# Reshaping a minibinder against CheW

The surface we are looking at is made mostly of beta strand, with hydrophobic side chains set among polar ones and a short piece of helix to one side. It belongs to CheW, a coupling protein of bacterial chemotaxis, and a 63-residue minibinder was modelled with two helices lying across it.

The target sequence: MCPTSSDADANPPNGTPPSPKHTKEDNTMTTITQPTETTTATEMNTDKYLVFQIGNETYGVPLLQVQEIRTYTPATRVPNAPDYVLGVINLRGNIIAVIDARTRFGLPPLPDEESTVVVVAQVNDKTFGLRLDSVSDVMDIPLEQVQPTPPIASEATQRFLNGMVQVGERVVILLNLREIFDIDALSQLAA

The starting binder: DEEEDDDDEEYYRKVLRVLYALYKYEYERNGGGDDDDDEEEIEEYVEEKSKDFLEEYRRRRAA

Every structure and every change in binding here was computed, and none was measured.

At the outset, the binder's first helix supplied most of the interface. Its Val18, Leu19, Ala21, Leu22 and Tyr25 covered a patch that included the target's Leu63, Leu64, Val66, Ile69, Val135 and Val138. The binder's second helix contributed Phe53, Glu56 and Arg60. We will compare each mutant with the working design, meaning the best one up to that point.

## F53H

With F53H, in the second helix, the binder was predicted to bind much more weakly. Its Phe53 had rested against the target's Ile69, Arg70, Thr71 and Val117, whereas the mutant could not be placed reliably on CheW. Histidine is smaller and more polar than phenylalanine, and probably suited this partly hydrophobic patch poorly.

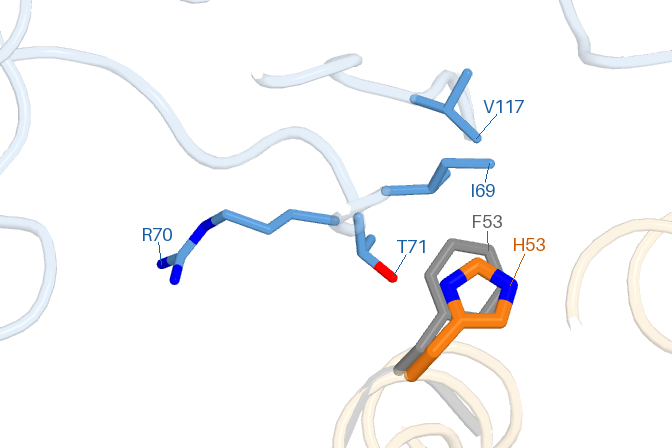
F53H near target Ile69, Arg70, Thr71 and Val117, with the old side chain gray, the new one orange and the target's residues blue. Each close-up shows one of several predicted models, with close polar atoms joined by dashes; the text follows the consensus of the predictions, so the two can differ.

## K14E

K14E, in the first helix, also gave far weaker predicted binding. The binder's Lys14 had lain against target Ser136, and with glutamate no dependable arrangement emerged. Reversing the charge may have brought repulsion from the target's nearby Asp137.

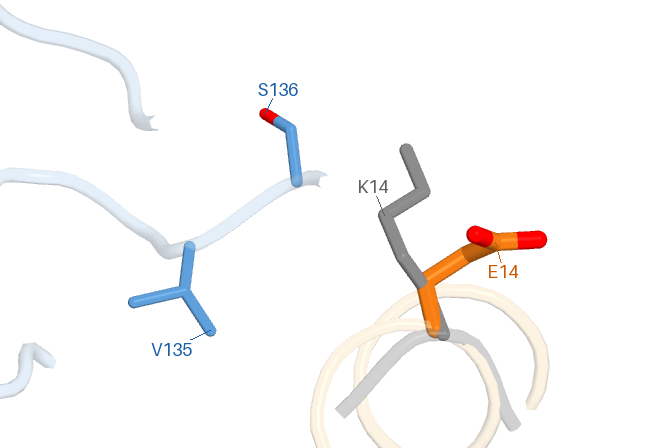
K14E beside target Val135 and Ser136.

## K14Y+L19Q

The double mutant K14Y+L19Q was predicted to bind much more weakly. Binder Lys14 and Leu19 had touched target Ser136 and Ile69, respectively, but the mutant's position was too uncertain to assign contacts. A polar glutamine against isoleucine was a plausible liability, although either replacement could have been responsible.

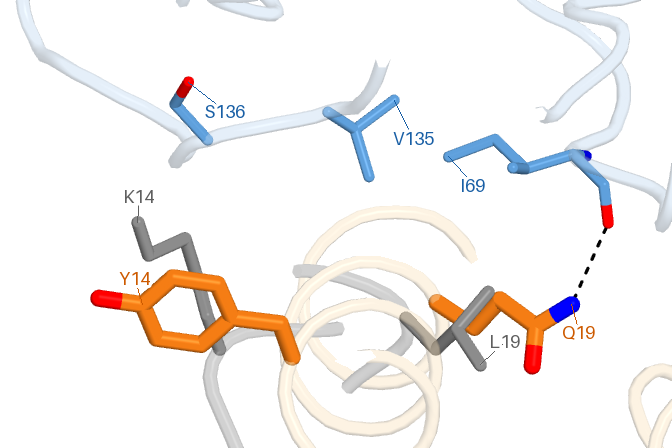
K14Y+L19Q with target Ile69, Val135 and Ser136.

## Y11F+E26N

Y11F+E26N, both in the first helix, weakened predicted binding, so the starting sequence remained the working design. Binder Tyr11 had contacted target Ser134, and phenylalanine extended that reach to Ser115, Thr116 and Val117. Binder Glu26 had only grazed target Gln67, while asparagine hydrogen-bonded to its backbone. Notice that both positions gained contacts, which leaves the loss unexplained.

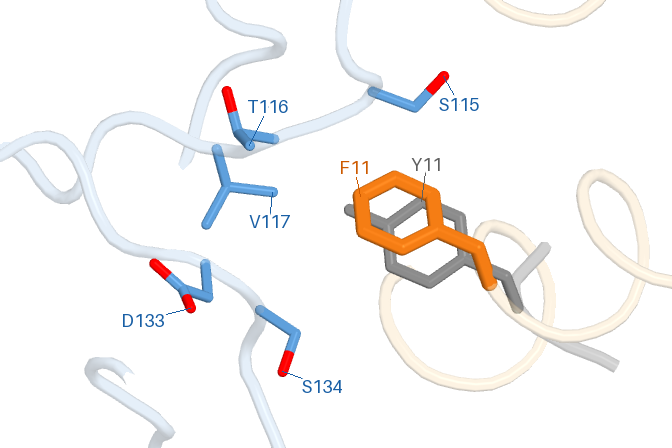
Y11F among target Ser115, Thr116, Val117, Asp133 and Ser134.

## E26Q+Y57R

E26Q+Y57R, one replacement in each helix, was predicted to bind more tightly and became the working design. Where binder Glu26 had hardly met the target, Gln26 hydrogen-bonded to the backbone of target Val66 and Gln67. Glutamine keeps glutamate's length but can donate hydrogen bonds to backbone carbonyls, and it reaches farther than asparagine.

Binder Tyr57 had brushed target Thr71 and Ser115, and arginine kept only the faint contact with Ser115. Elsewhere, binder Arg17 gained a salt bridge to target Asp137, while binder Tyr11 and Tyr23 lost their packing against target Ser134 and Glu68. The glutamine offers an attractive explanation, but neither replacement was tried alone, so we cannot divide the credit.

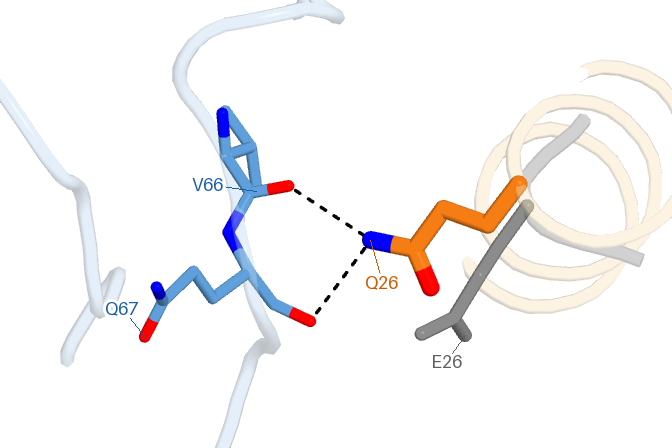
E26Q next to target Val66 and Gln67.

## Y25H+E56K

Predicted binding fell steeply with Y25H+E56K. Binder Tyr25 had covered target Lys48, Leu63 and Leu64, but the binder shifted and histidine met target Ile69 instead. Binder Glu56 had leaned on target Thr71, whereas lysine found no lasting partner. Binder Phe53 also lost target Val117, so both helices were disturbed.

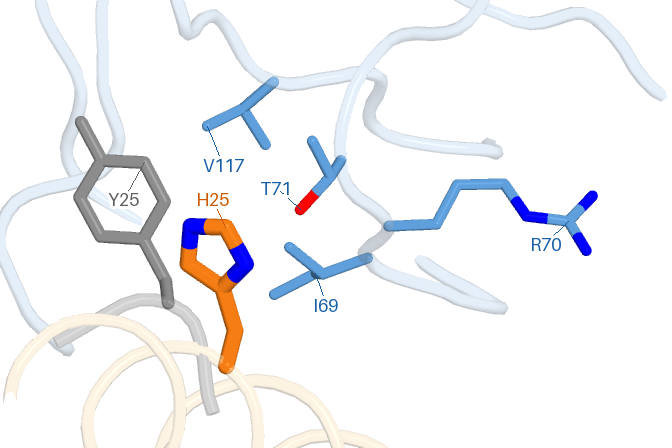
Y25H with target Ile69, Arg70, Thr71 and Val117.

## Y25H

On its own, Y25H was predicted to bind more weakly. The binder moved again, and its residue 25 exchanged target Lys48, Leu63 and Leu64 for Val117. Tyrosine's larger ring probably helped seat the helix over the two leucines. The loss was smaller than for Y25H+E56K, suggesting that the lysine had done additional harm in that pair.

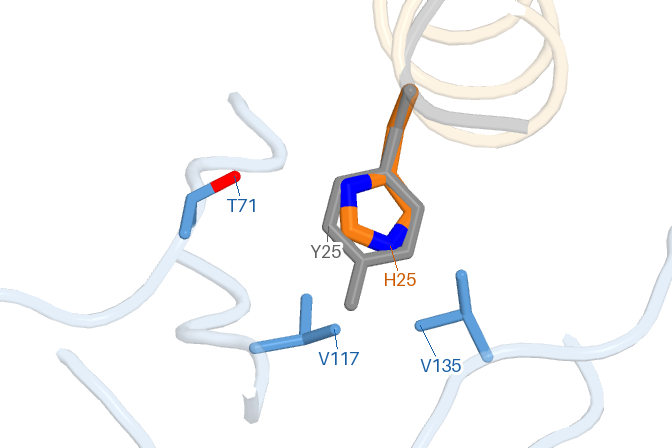
Y25H with target Thr71, Val117 and Val135.

## D1M

D1M left predicted binding about where it was and was not kept. At the binder's amino terminus, outside the helices, neither aspartate nor methionine made steady contact with CheW.

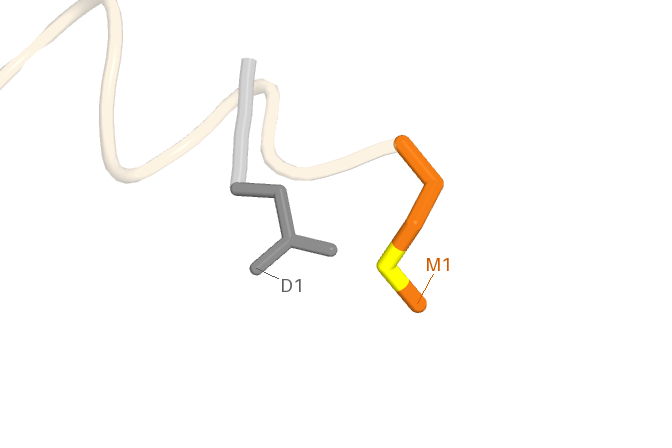
D1M, with no target residue close enough to draw.

## K14Y

The single mutant K14Y was predicted to bind more weakly. Binder Lys14 had packed against target Ser136, while tyrosine only skimmed target Val135 and Ser136 as the binder shifted. A rigid ring seemed to fit this strand less well than a flexible, positively charged chain. The larger loss with K14Y+L19Q hints that the glutamine was harmful too, although that pair came from an earlier working design.

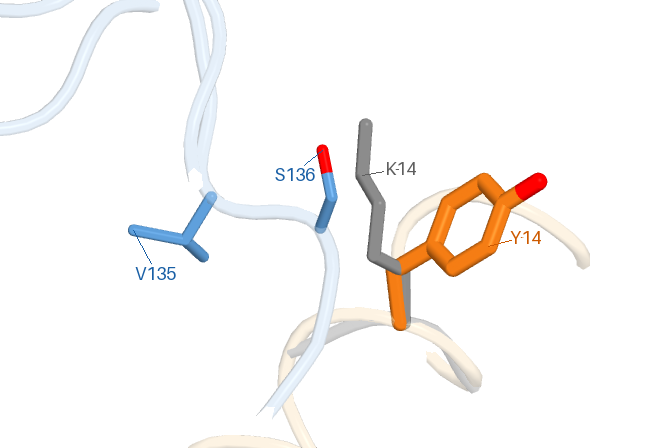
K14Y beside target Val135 and Ser136.

## V15M

The single mutant V15M was predicted to bind more tightly, and it took over as the working design. Binder Val15, in the first helix, had made no steady contact, but methionine reached target Val135. Next door, binder Lys14 now packed against that same valine and hydrogen-bonded to its backbone.

Here we can credit one replacement. Methionine is longer and more flexible than valine, and probably bridged a gap to the hydrophobic surface. It is also better suited to a helix, which may have helped.

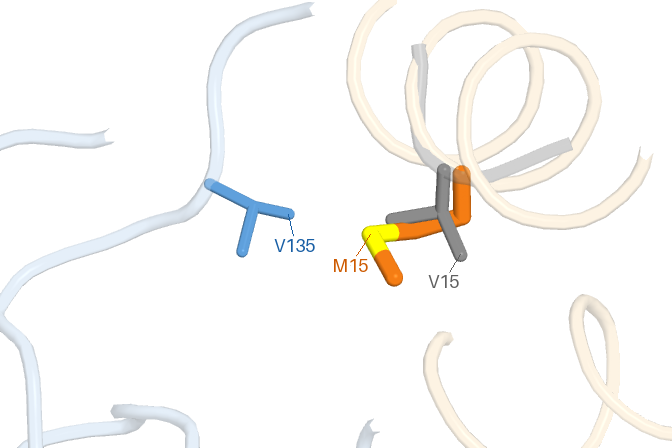
V15M opposite target Val135.

## N30A

With N30A, at the end of the first helix, the binder was predicted to bind more weakly. Neither side chain held a steady target contact, yet the binder moved. Its Tyr11 and Met15 picked up target Val117 and Ile69, respectively, while its Lys14 lost its hold on target Val135 and its Phe53 left target Ile69. Asparagine often helps terminate a helix, so the effect may have come through the binder's own shape.

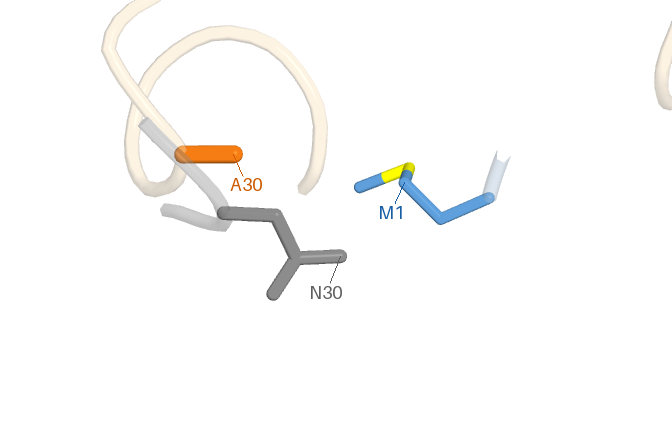
N30A with target Met1.

## E48R

E48R made no appreciable difference to predicted binding and was set aside. Neither glutamate nor arginine at this second-helix position engaged the target steadily. The binder did shift, so movement alone did not always signal a loss.

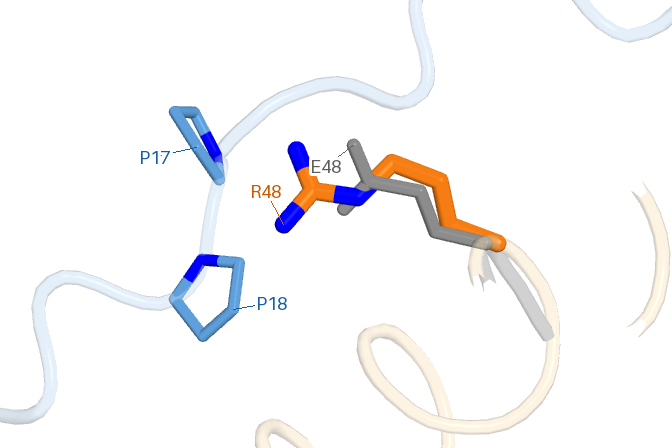
E48R with target Pro17 and Pro18.

## K14R

The K14R mutant was predicted to bind about as tightly as the working design, which kept its lysine. In a shifted arrangement, arginine preserved the hydrogen bond to the backbone of target Val135 and the contact with Ser136, though it no longer packed against the valine. Set beside glutamate and tyrosine, this suggests a preference for a long, positively charged hydrogen-bond donor.

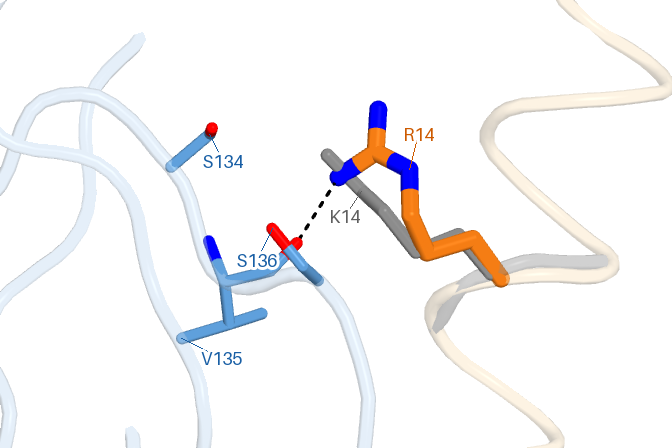
K14R along target Ser134, Val135 and Ser136.

## K14R+E55R

Predicted binding also held level with K14R+E55R, and the pair was not adopted. Like the lysine before it, binder Arg14 bonded to the backbone of target Val135 and touched Ser136. Binder position 55, in the second helix, had no steady target partner with either charge.

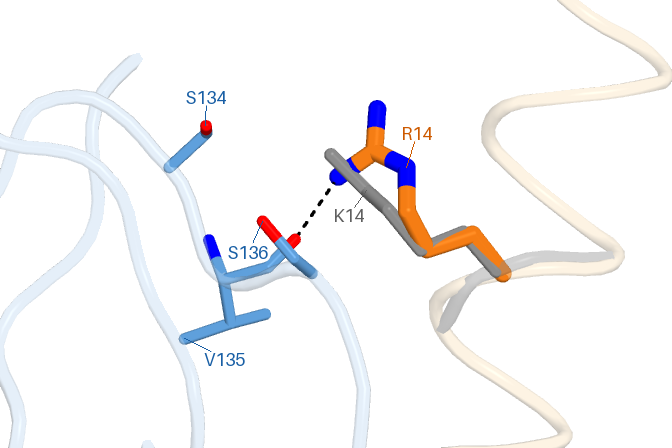
K14R, from the double mutant, near target Ser134, Val135 and Ser136.

## N30A+R61K

N30A+R61K was predicted to bind far more weakly. Neither binder position had a lasting target contact before or after. Nevertheless the binder shifted, its Lys14 again let go of target Val135, and its Arg17 lost a hydrogen bond to the backbone of target Ser136. The drop exceeded that of N30A alone, implying an added cost from R61K in this combination, for which the contacts offer no clear cause.

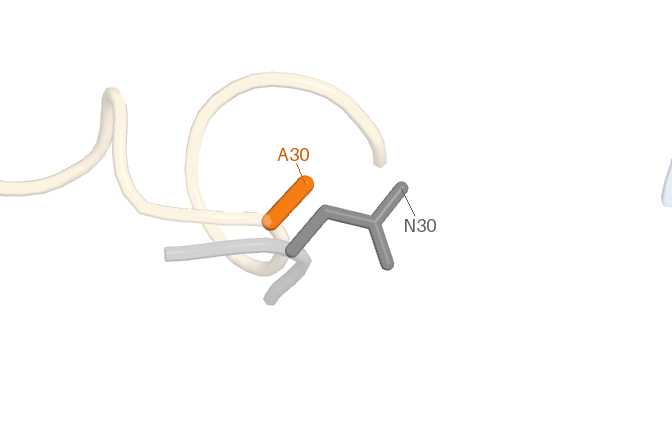
N30A, with no target residue near enough to show.

## D35S

For D35S, predicted binding was essentially unchanged, and the working design stayed as it was. This position lay in the loop between the binder's helices, where neither aspartate nor serine held on to CheW.

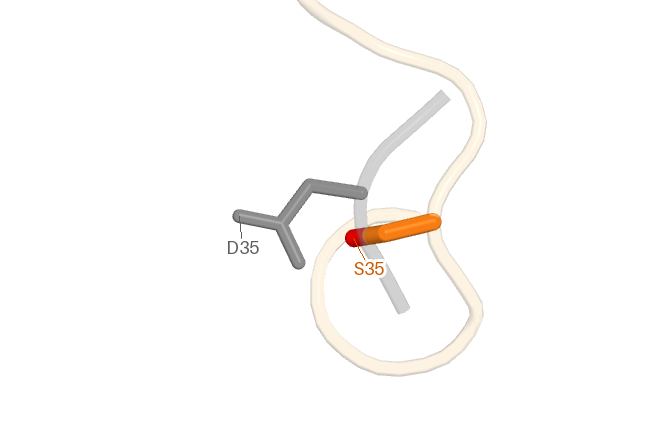
D35S, with no target residue within drawing distance.

## Y20L

Y20L was predicted to bind about equally well and was not carried forward. The binder shifted, but neither tyrosine nor leucine made a steady target contact. Although flanked by interface residues, this first-helix position presumably pointed away from CheW.

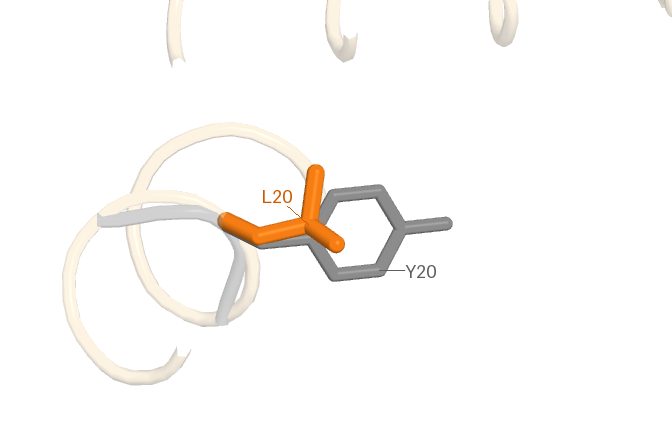
Y20L, with no target residue close enough to appear.

## K14R+A21G

K14R+A21G left predicted binding much the same, so it too was passed over. Binder Arg14 kept the lysine's contacts with target Val135 and Ser136. Binder Ala21 had sat against target Val138, while glycine only brushed that residue and target Leu63. As the binder shifted, its Arg17 and Val18 gained packing against target Asp137 and Ser136, respectively, perhaps offsetting the missing methyl group.

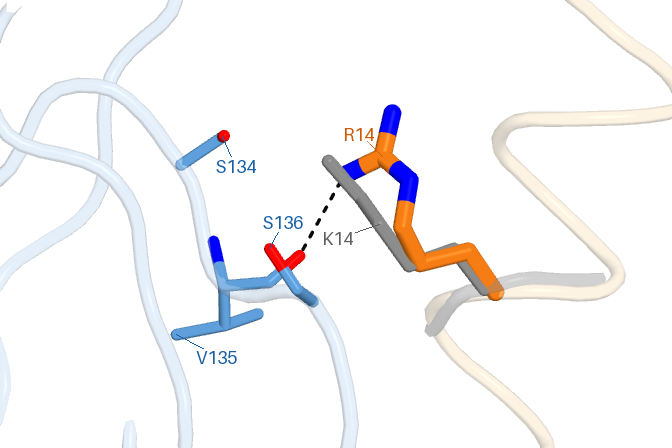
K14R beside target Ser134, Val135 and Ser136.

## V15M+E26Q+Y57R

The best design overall carried V15M+E26Q+Y57R. It was predicted to bind much more tightly than the starting binder, and its interface was modelled with confidence.

Its sequence: DEEEDDDDEEYYRKMLRVLYALYKYQYERNGGGDDDDDEEEIEEYVEEKSKDFLEERRRRRAA

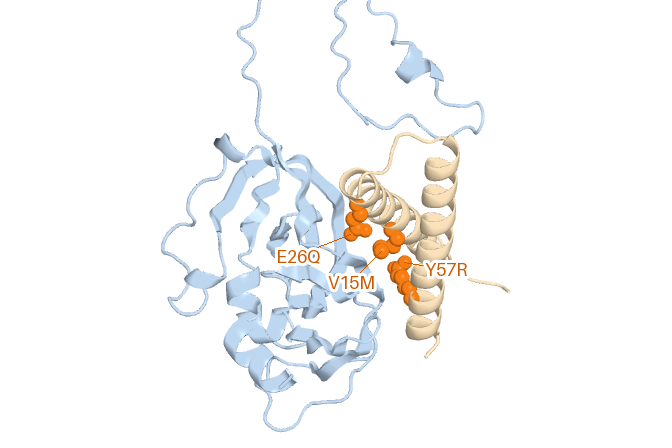
The whole final complex, with CheW pale blue, the binder pale orange and the side chains of V15M+E26Q+Y57R as orange spheres.

So what did this surface ask of a binder? The predictions favored a hydrophobic face on the first helix, with binder Met15, Val18, Leu19 and Leu22 covering target Val135, Ile69, Val66 and Leu63. The longer side chain at binder position 15 was the one gain traced to a single replacement. They also favored large aromatic rings at binder positions 25 and 53, the first over target Leu63 and Leu64, the second over target Ile69 and Val117.

Around that core, the favored design used long polar side chains to reach the target's backbone. These were lysine at binder position 14, where arginine served equally, Gln26, whose benefit was never separated from that of Arg57, and Arg17 and Arg60, which were never varied. Binder Arg17 also paired with target Asp137.

The predictions argued against histidine at either aromatic position and against glutamate or tyrosine at binder position 14. Less directly, they argued against the binder replacements L19Q, E56K, R61K and Y11F+E26N. Several positions outside the interface tolerated change, but binder Asn30 did not tolerate alanine, so a residue with no steady target contact may still be worth keeping.